The target is the flagellar protein FliL from Saccharospirillaceae: MKIAYLPLRRHWLALLCLAGSVFWFPAQAQDFDFSPAQAQYLDLQPEFVLNYGQDGRVRFLRLEITLVMINETDVIDAGYHSAGLRHIVVMNVTGAQHADLHDLGRRDALRERILEDMREYMNRETGRPMIQQVLFSNLILQ

The starting binder is a nanobody, numbered sequentially along its chain: QVQLQESGGGLVQAGGSLRLSCAASGSNIYNRIMGWYRQAPGKQREFVAISFVGFIAYAGSVKGRFTISRDNAKNTVYLQMNSLEPEDTAVYYCNVLMNGKNYWGQGTQVTVSA

All structures and outcomes here come from computational predictions of the interface, not from measurements.

## Design 1: positions 33, 55 and 97

Three binder residues change: isoleucine 33 to leucine, phenylalanine 55 to histidine and leucine 97 to threonine. Ile33 rests on target Tyr80, which Leu97 only grazes, while Phe55 in CDR2 lies against target Leu42 and Gly79.

With these substitutions, the binder likely ranks far below the running best, which is the starting sequence. No reliable pose emerges. Polar histidine may suit that nonpolar patch poorly, but any of the three could be responsible.

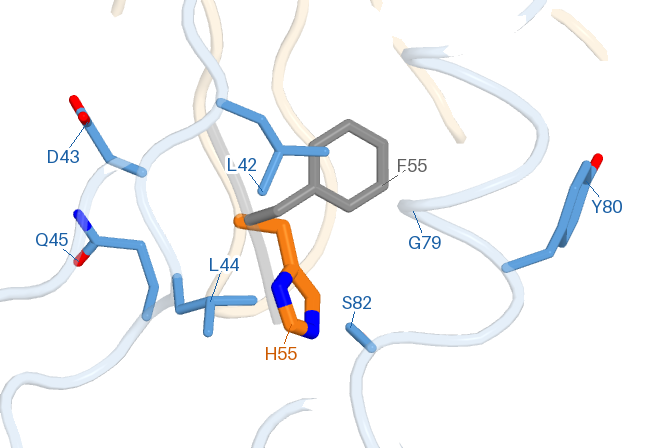
Phenylalanine 55 to histidine, overlaid on the earlier pose near target Leu42 and Gly79, with the old side chain gray, the new one orange and target residues blue. In every panel, a dashed line is a polar contact in that particular model; the discussion ignores those that don't recur across predictions.

## Design 2: positions 55 and 97

This design changes phenylalanine 55 to glutamate and leucine 97 to valine, again altering the contacts with target Leu42, Gly79 and Tyr80.

Predicted recognition of the target is much poorer, and the binder's placement is uncertain. Burying a charge against leucine is costly, making glutamate the likelier culprit.

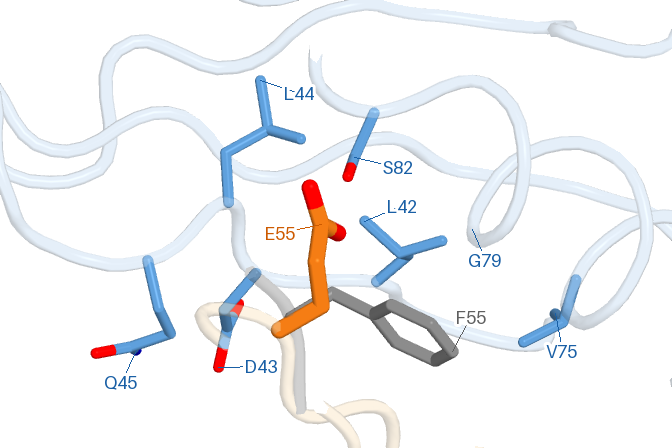
Phenylalanine 55 to glutamate, overlaid on the earlier pose near target Leu42 and Gly79.

## Design 3: positions 55 and 58

Next come phenylalanine 55 to glutamine and tyrosine 58 to glutamine. Besides the ring lying on target Leu42 and Gly79, this affects a residue whose backbone hydrogen-bonds to that of target Tyr41.

Set against the running best, the variant shows far inferior modelled binding, with no dependable pose. Losing two aromatic rings at once may remove too much nonpolar surface.

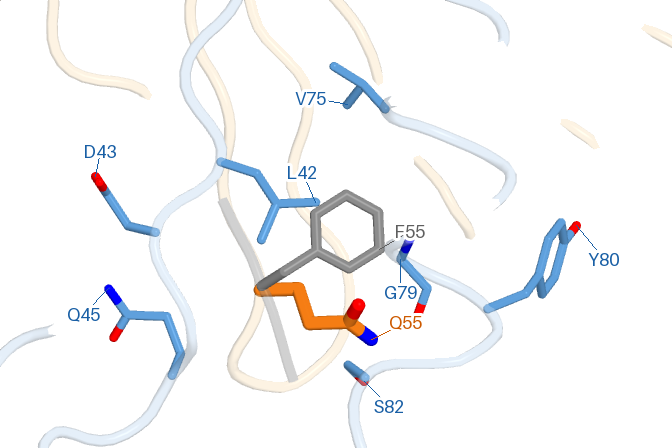
Phenylalanine 55 to glutamine, overlaid on the earlier pose near target Leu42 and Gly79.

## Design 4: positions 54, 58 and 59

The substitutions are glycine 54 to asparagine, tyrosine 58 to phenylalanine and alanine 59 to phenylalanine. Gly54 and Tyr58 form backbone hydrogen bonds with target Gln45 and Tyr41, respectively, and Ala59 brushes target Ala39 and Gln40.

This binder likely ranks well below the running best. The model cannot place it confidently, perhaps because added bulk at 54 or 59 disturbs the backbone pairing.

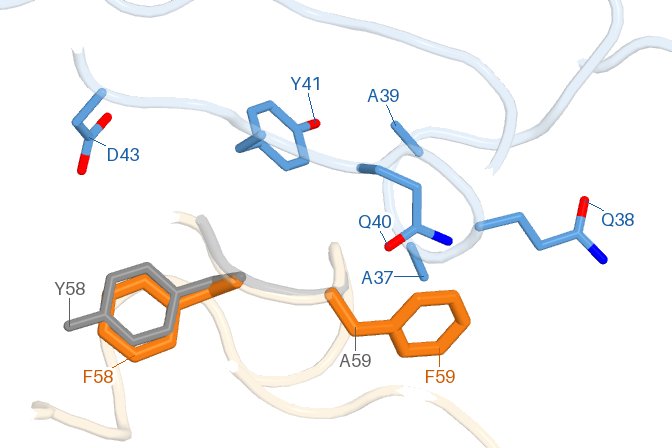
Tyrosine 58 and alanine 59 to phenylalanine, overlaid on the earlier pose near target Ala39, Gln40 and Tyr41.

## Design 5: position 55

Phenylalanine 55 to isoleucine changes only the side chain facing target Leu42 and Gly79.

Recognition is predicted to be much poorer. Ile55 touches both residues, and binder Phe52 now reaches Gly79, so the contacts alone don't explain the drop. A flat ring may fit over the glycine better than a branched chain does.

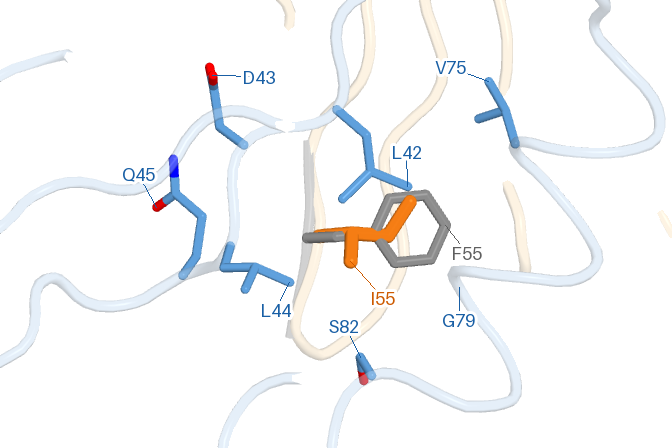
Phenylalanine 55 to isoleucine, with target Leu42 and Gly79.

## Design 6: position 56

Here the substitution is isoleucine 56 to leucine. Ile56 pairs its backbone with target Asp43 and leans on target Gln45.

Compared with the running best, computed binding is superior, so this becomes the new running best. Leu56 makes the same contacts, leaving the gain unexplained.

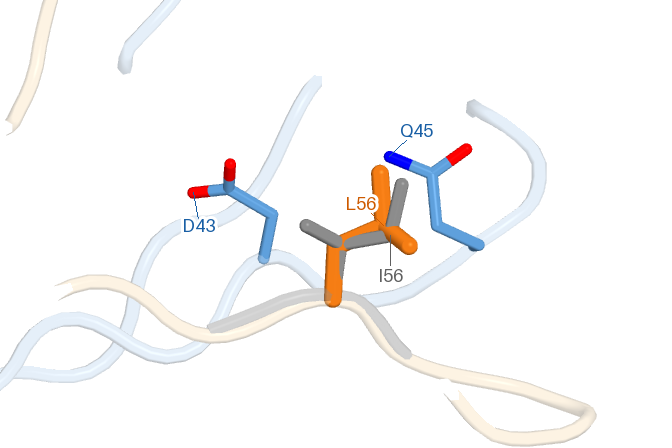
Isoleucine 56 to leucine, with target Asp43 and Gln45.

## Design 7: positions 28 and 55

Asparagine 28 to aspartate accompanies phenylalanine 55 to tryptophan. Asn28 has no lasting target contact, while Phe55 covers target Leu42 and Gly79.

The pair likely puts the binder far below the running best. Asp28 stays clear of the target. Trp55 keeps both contacts and hydrogen-bonds to the Gly79 backbone, but the pose shifts, suggesting that the larger ring is hard to accommodate.

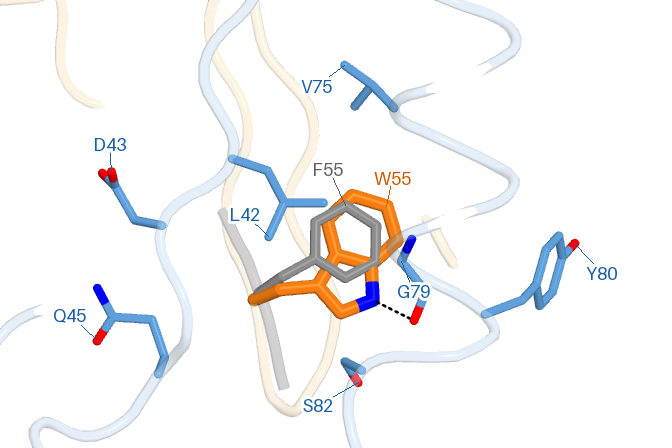
Phenylalanine 55 to tryptophan, with target Leu42 and Gly79.

## Design 8: positions 53 and 54

This design combines valine 53 to isoleucine with glycine 54 to glutamine. Val53 skims target Ser82, and Gly54 bonds to the backbone of target Gln45.

Modelled recognition is much poorer, without a trustworthy pose. Glycine can adopt backbone angles that strain other residues, so its replacement is the more plausible cause.

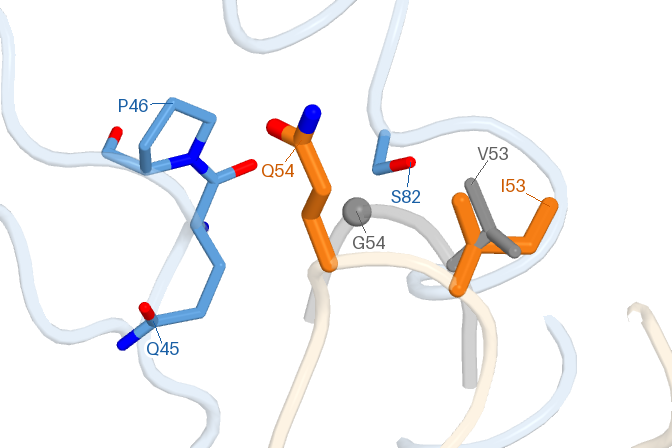
Valine 53 to isoleucine and glycine 54 to glutamine, overlaid on the earlier pose near target Gln45 and Ser82.

## Design 9: position 58

Tyrosine 58 to aspartate alters the residue paired with the backbone of target Tyr41.

Against the running best, predicted binding is far inferior, and no clear pose forms. Aspartate could make the same backbone bond, so the side chain is probably at fault: it brings negative charge near target Asp43.

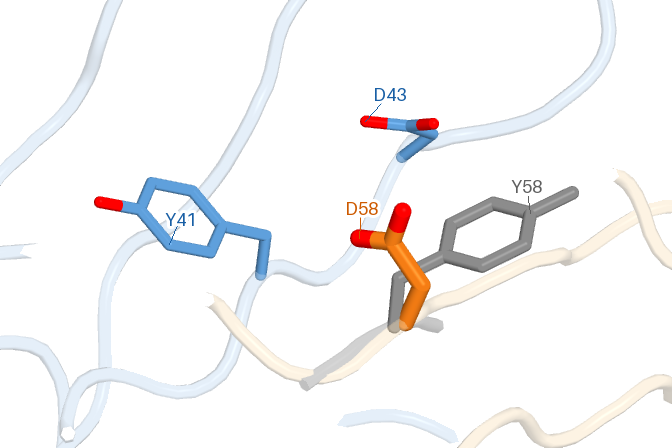
Tyrosine 58 to aspartate, overlaid on the earlier pose near target Tyr41 and Asp43.

## Design 10: positions 54, 55 and 97

The changes are glycine 54 to arginine, phenylalanine 55 to histidine and leucine 97 to threonine. Gly54 pairs with target Gln45, Phe55 meets target Leu42 and Gly79, and Leu97 lightly touches target Ile76 and Tyr80.

The binder likely ranks far below the running best, with its position unresolved. Disturbing two neighboring CDR2 contacts could account for this, though the effects can't be separated.

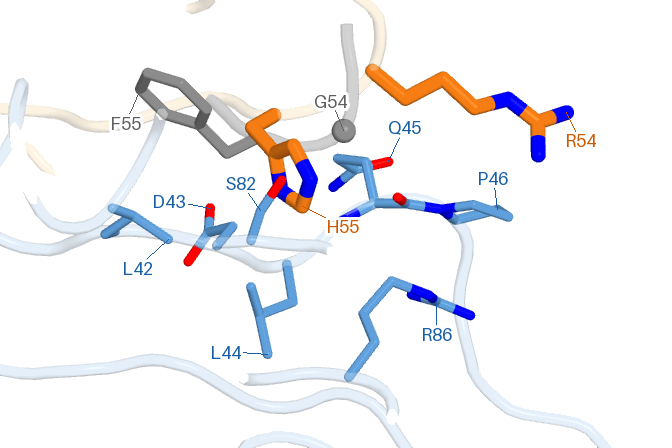
Glycine 54 to arginine and phenylalanine 55 to histidine, overlaid on the earlier pose near target Leu42 and Gln45.

## Design 11: positions 54, 57 and 58

Glycine 54 to aspartate joins alanine 57 to tyrosine and tyrosine 58 to aspartate. The original residues contact target Gln45, Leu42 and Tyr41, respectively.

Computed recognition is much poorer, and the model finds no convincing pose. Asp58 does comparable damage alone, so this says little about the other two.

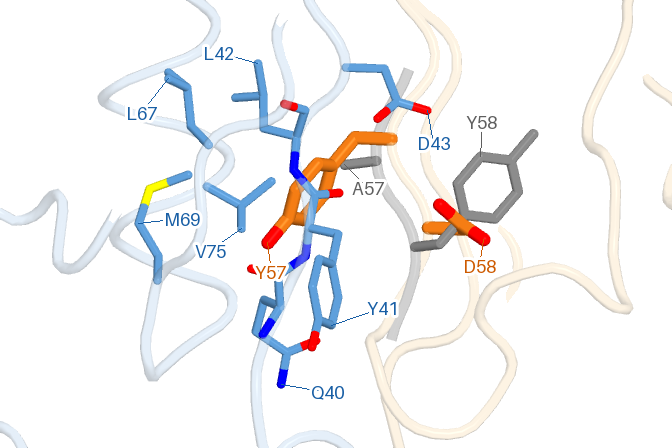
Alanine 57 to tyrosine and tyrosine 58 to aspartate, overlaid on the earlier pose near target Tyr41, Leu42 and Asp43.

## Design 12: positions 33 and 59

This design makes isoleucine 33 to proline and alanine 59 to arginine. Ile33 sits against target Tyr80, while Ala59 only brushes target Ala39, Gln40 and Tyr41.

Predicted binding is superior to the running best, and both substitutions carry forward. In a shifted pose, Pro33 touches target Ile76 and Tyr80, and Arg59 lies along target Gln38. The binder's framework gains contacts too: Phe47 makes a backbone hydrogen bond to target Glu72, and Gly60 and Ser61 engage target Ala37 further. The benefit may come from this broader seating, which neither substitution can claim alone.

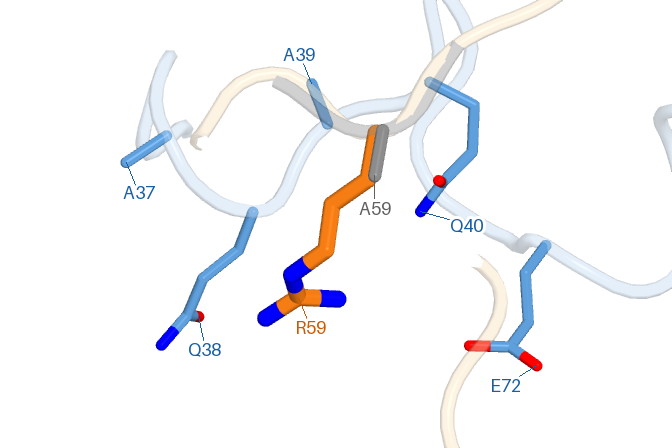
Alanine 59 to arginine, with target Ala37, Gln38 and Glu72.

## Design 13: positions 33, 56 and 59

The substitutions are proline 33 to valine, leucine 56 to lysine and arginine 59 to valine. Pro33 contacts target Ile76 and Tyr80, Leu56 target Asp43 and Gln45, and Arg59 target Gln38.

The binder likely falls far below the running best. The pose moves, and none of the new residues holds a steady contact. Binder Phe47 also loses its bond to target Glu72, and binder Ile50 leaves target Ile76, suggesting a general unseating.

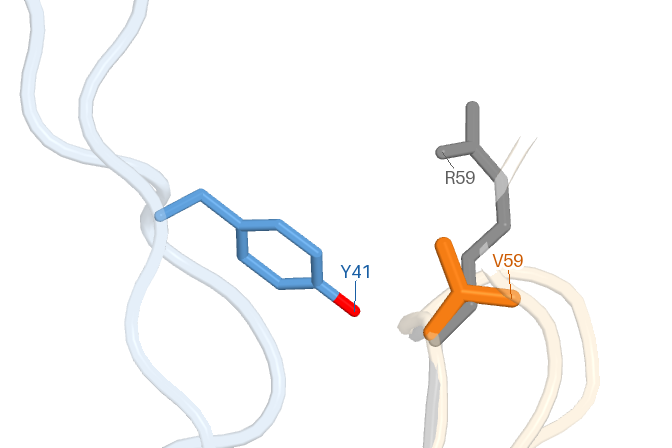
Arginine 59 to valine, with the old binder overlaid on the new pose and target Tyr41 drawn.

## Design 14: position 54

Glycine 54 to threonine adds a side chain where the binder's backbone meets target Gln45.

Recognition is predicted to be much poorer. Thr54 keeps that bond and adds one to target Ser82, but the pose shifts, parting binder Ala57 from target Leu42 and binder Arg59 from target Gln38. Making room for a side chain here seems to cost contacts further along.

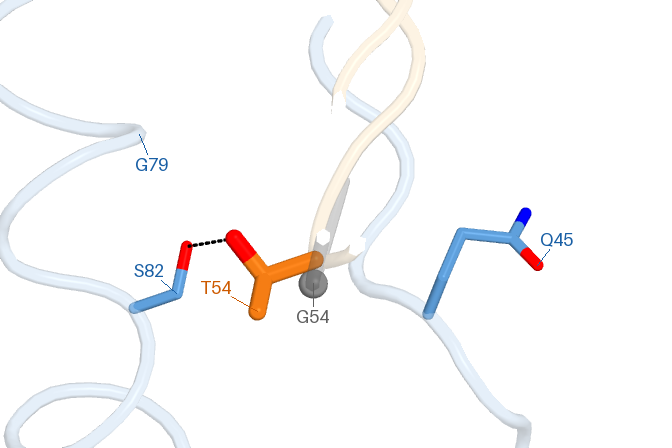
Glycine 54 to threonine, with target Gln45 and Ser82.

## Design 15: positions 53, 56 and 58

This design brings valine 53 to isoleucine, leucine 56 to threonine and tyrosine 58 to arginine. Val53 grazes target Ser82, Leu56 contacts target Asp43 and Gln45, and Tyr58 pairs with target Tyr41.

Modelled binding is superior to the running best, so all three stay. The pose shifts but keeps the backbone bonds at 56 and 58, and Ile53 still only skims Ser82. Thr56 adds a hydrogen bond to Gln45. Arg58 adds one to the Tyr41 backbone and forms a salt bridge with Asp43, as binder Lys63 loses its own. These polar contacts plausibly explain the gain, though none is tested separately.

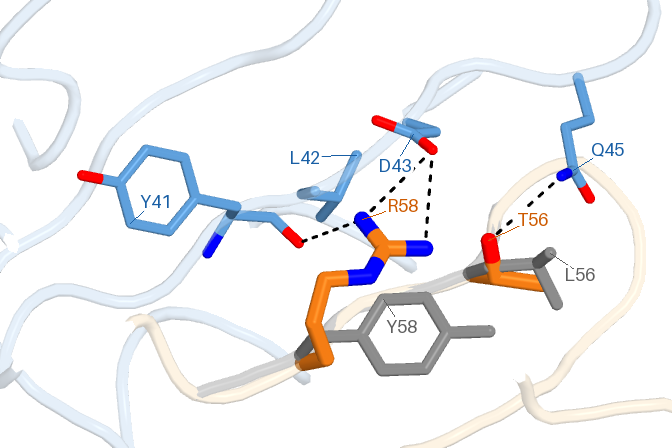
Leucine 56 to threonine and tyrosine 58 to arginine, with target Tyr41, Asp43 and Gln45.

## Design 16: position 97

Leucine 97 to phenylalanine changes a CDR3 residue in faint contact with target Ile76 and Tyr80.

The binder likely ranks alongside the running best, which stays unchanged. Phe97 merely brushes Tyr80, so the position appears peripheral.

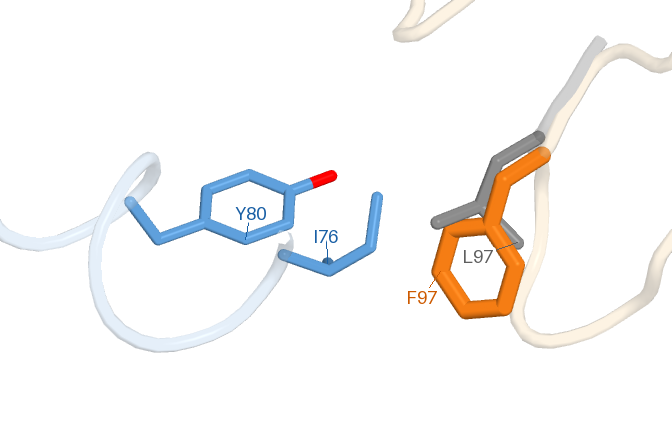
Leucine 97 to phenylalanine, with target Ile76 and Tyr80.

## Design 17: position 59

Next is arginine 59 to lysine. In the running best, Arg59 lies against target Gln38 and now also forms a salt bridge with target Glu72.

Predicted recognition is intact but no better, so arginine stays. Lys59 preserves both interactions and hydrogen-bonds to target Gln40 and the Gln38 backbone. Either long, positive side chain seems to serve.

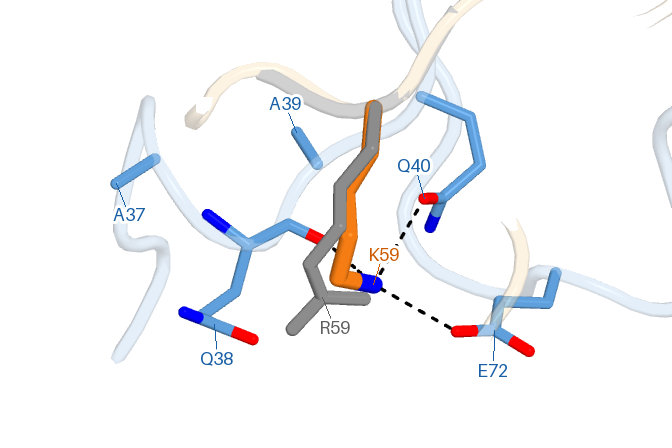
Arginine 59 to lysine, with target Gln38, Gln40 and Glu72.

## Design 18: position 59

Arginine 59 to tyrosine puts a neutral ring in place of the residue contacting target Gln38 and Glu72.

Beside the running best, computed binding is far inferior. Tyr59 touches and hydrogen-bonds to Gln38, but the salt bridge is gone. Binder Phe47 and Gly60 lose their bonds to target Glu72 and Ala37, and binder Thr56 no longer leans on target Gln45. The charge probably helps hold this arrangement together.

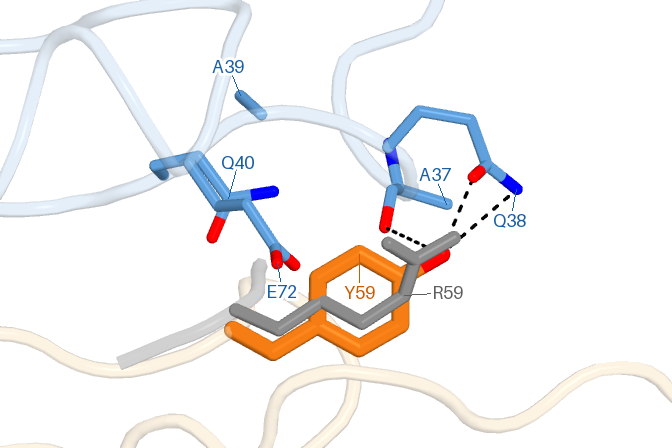
Arginine 59 to tyrosine, with target Ala37, Gln38 and Glu72.

## What the predictions favor

The overall best is design 15, which carries Pro33, Ile53, Thr56, Arg58 and Arg59. Its interface is confidently modelled, and it is predicted to bind far better than the start.

Its sequence is: QVQLQESGGGLVQAGGSLRLSCAASGSNIYNRPMGWYRQAPGKQREFVAISFIGFTARRGSVKGRFTISRDNAKNTVYLQMNSLEPEDTAVYYCNVLMNGKNYWGQGTQVTVSA

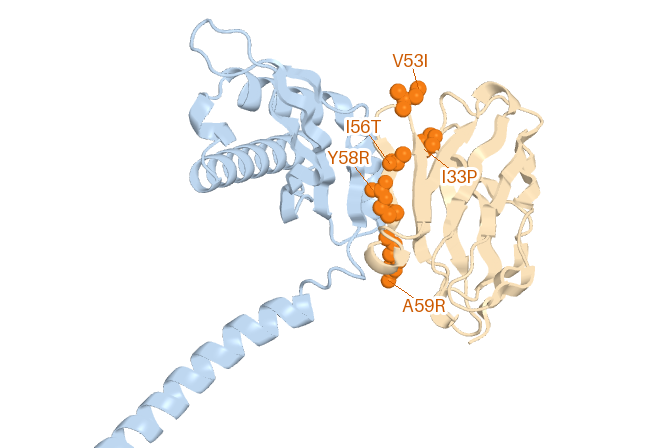
The final complex, with the target pale blue, the binder pale orange and side chains that differ from the start as orange spheres.

The predictions favor a binder whose CDR2 runs along the target's strand, with binder positions 54, 56 and 58 pairing backbones with target Gln45, Asp43 and Tyr41. Framework Gly60 and Ser61 extend the pairing to target Ala39 and Ala37. Nonpolar side chains complete the seat: binder Phe55 covers target Leu42 and Gly79, Ala57 also meets Leu42, and Phe47, Ile50 and Phe52 lie on the helix at target Glu72, Ile76 and Tyr80.

Keep glycine at binder position 54 and phenylalanine at 55, since every design replacing either fares far worse in the models. Position 56 accepts leucine or threonine. Positive charge suits the target's two acidic residues here, with arginine at 58 facing Asp43 and arginine or lysine at 59 facing Glu72. Avoid aspartate at 58, tyrosine at 59, and any extra hydrogen bond that comes at the price of contacts along the strand.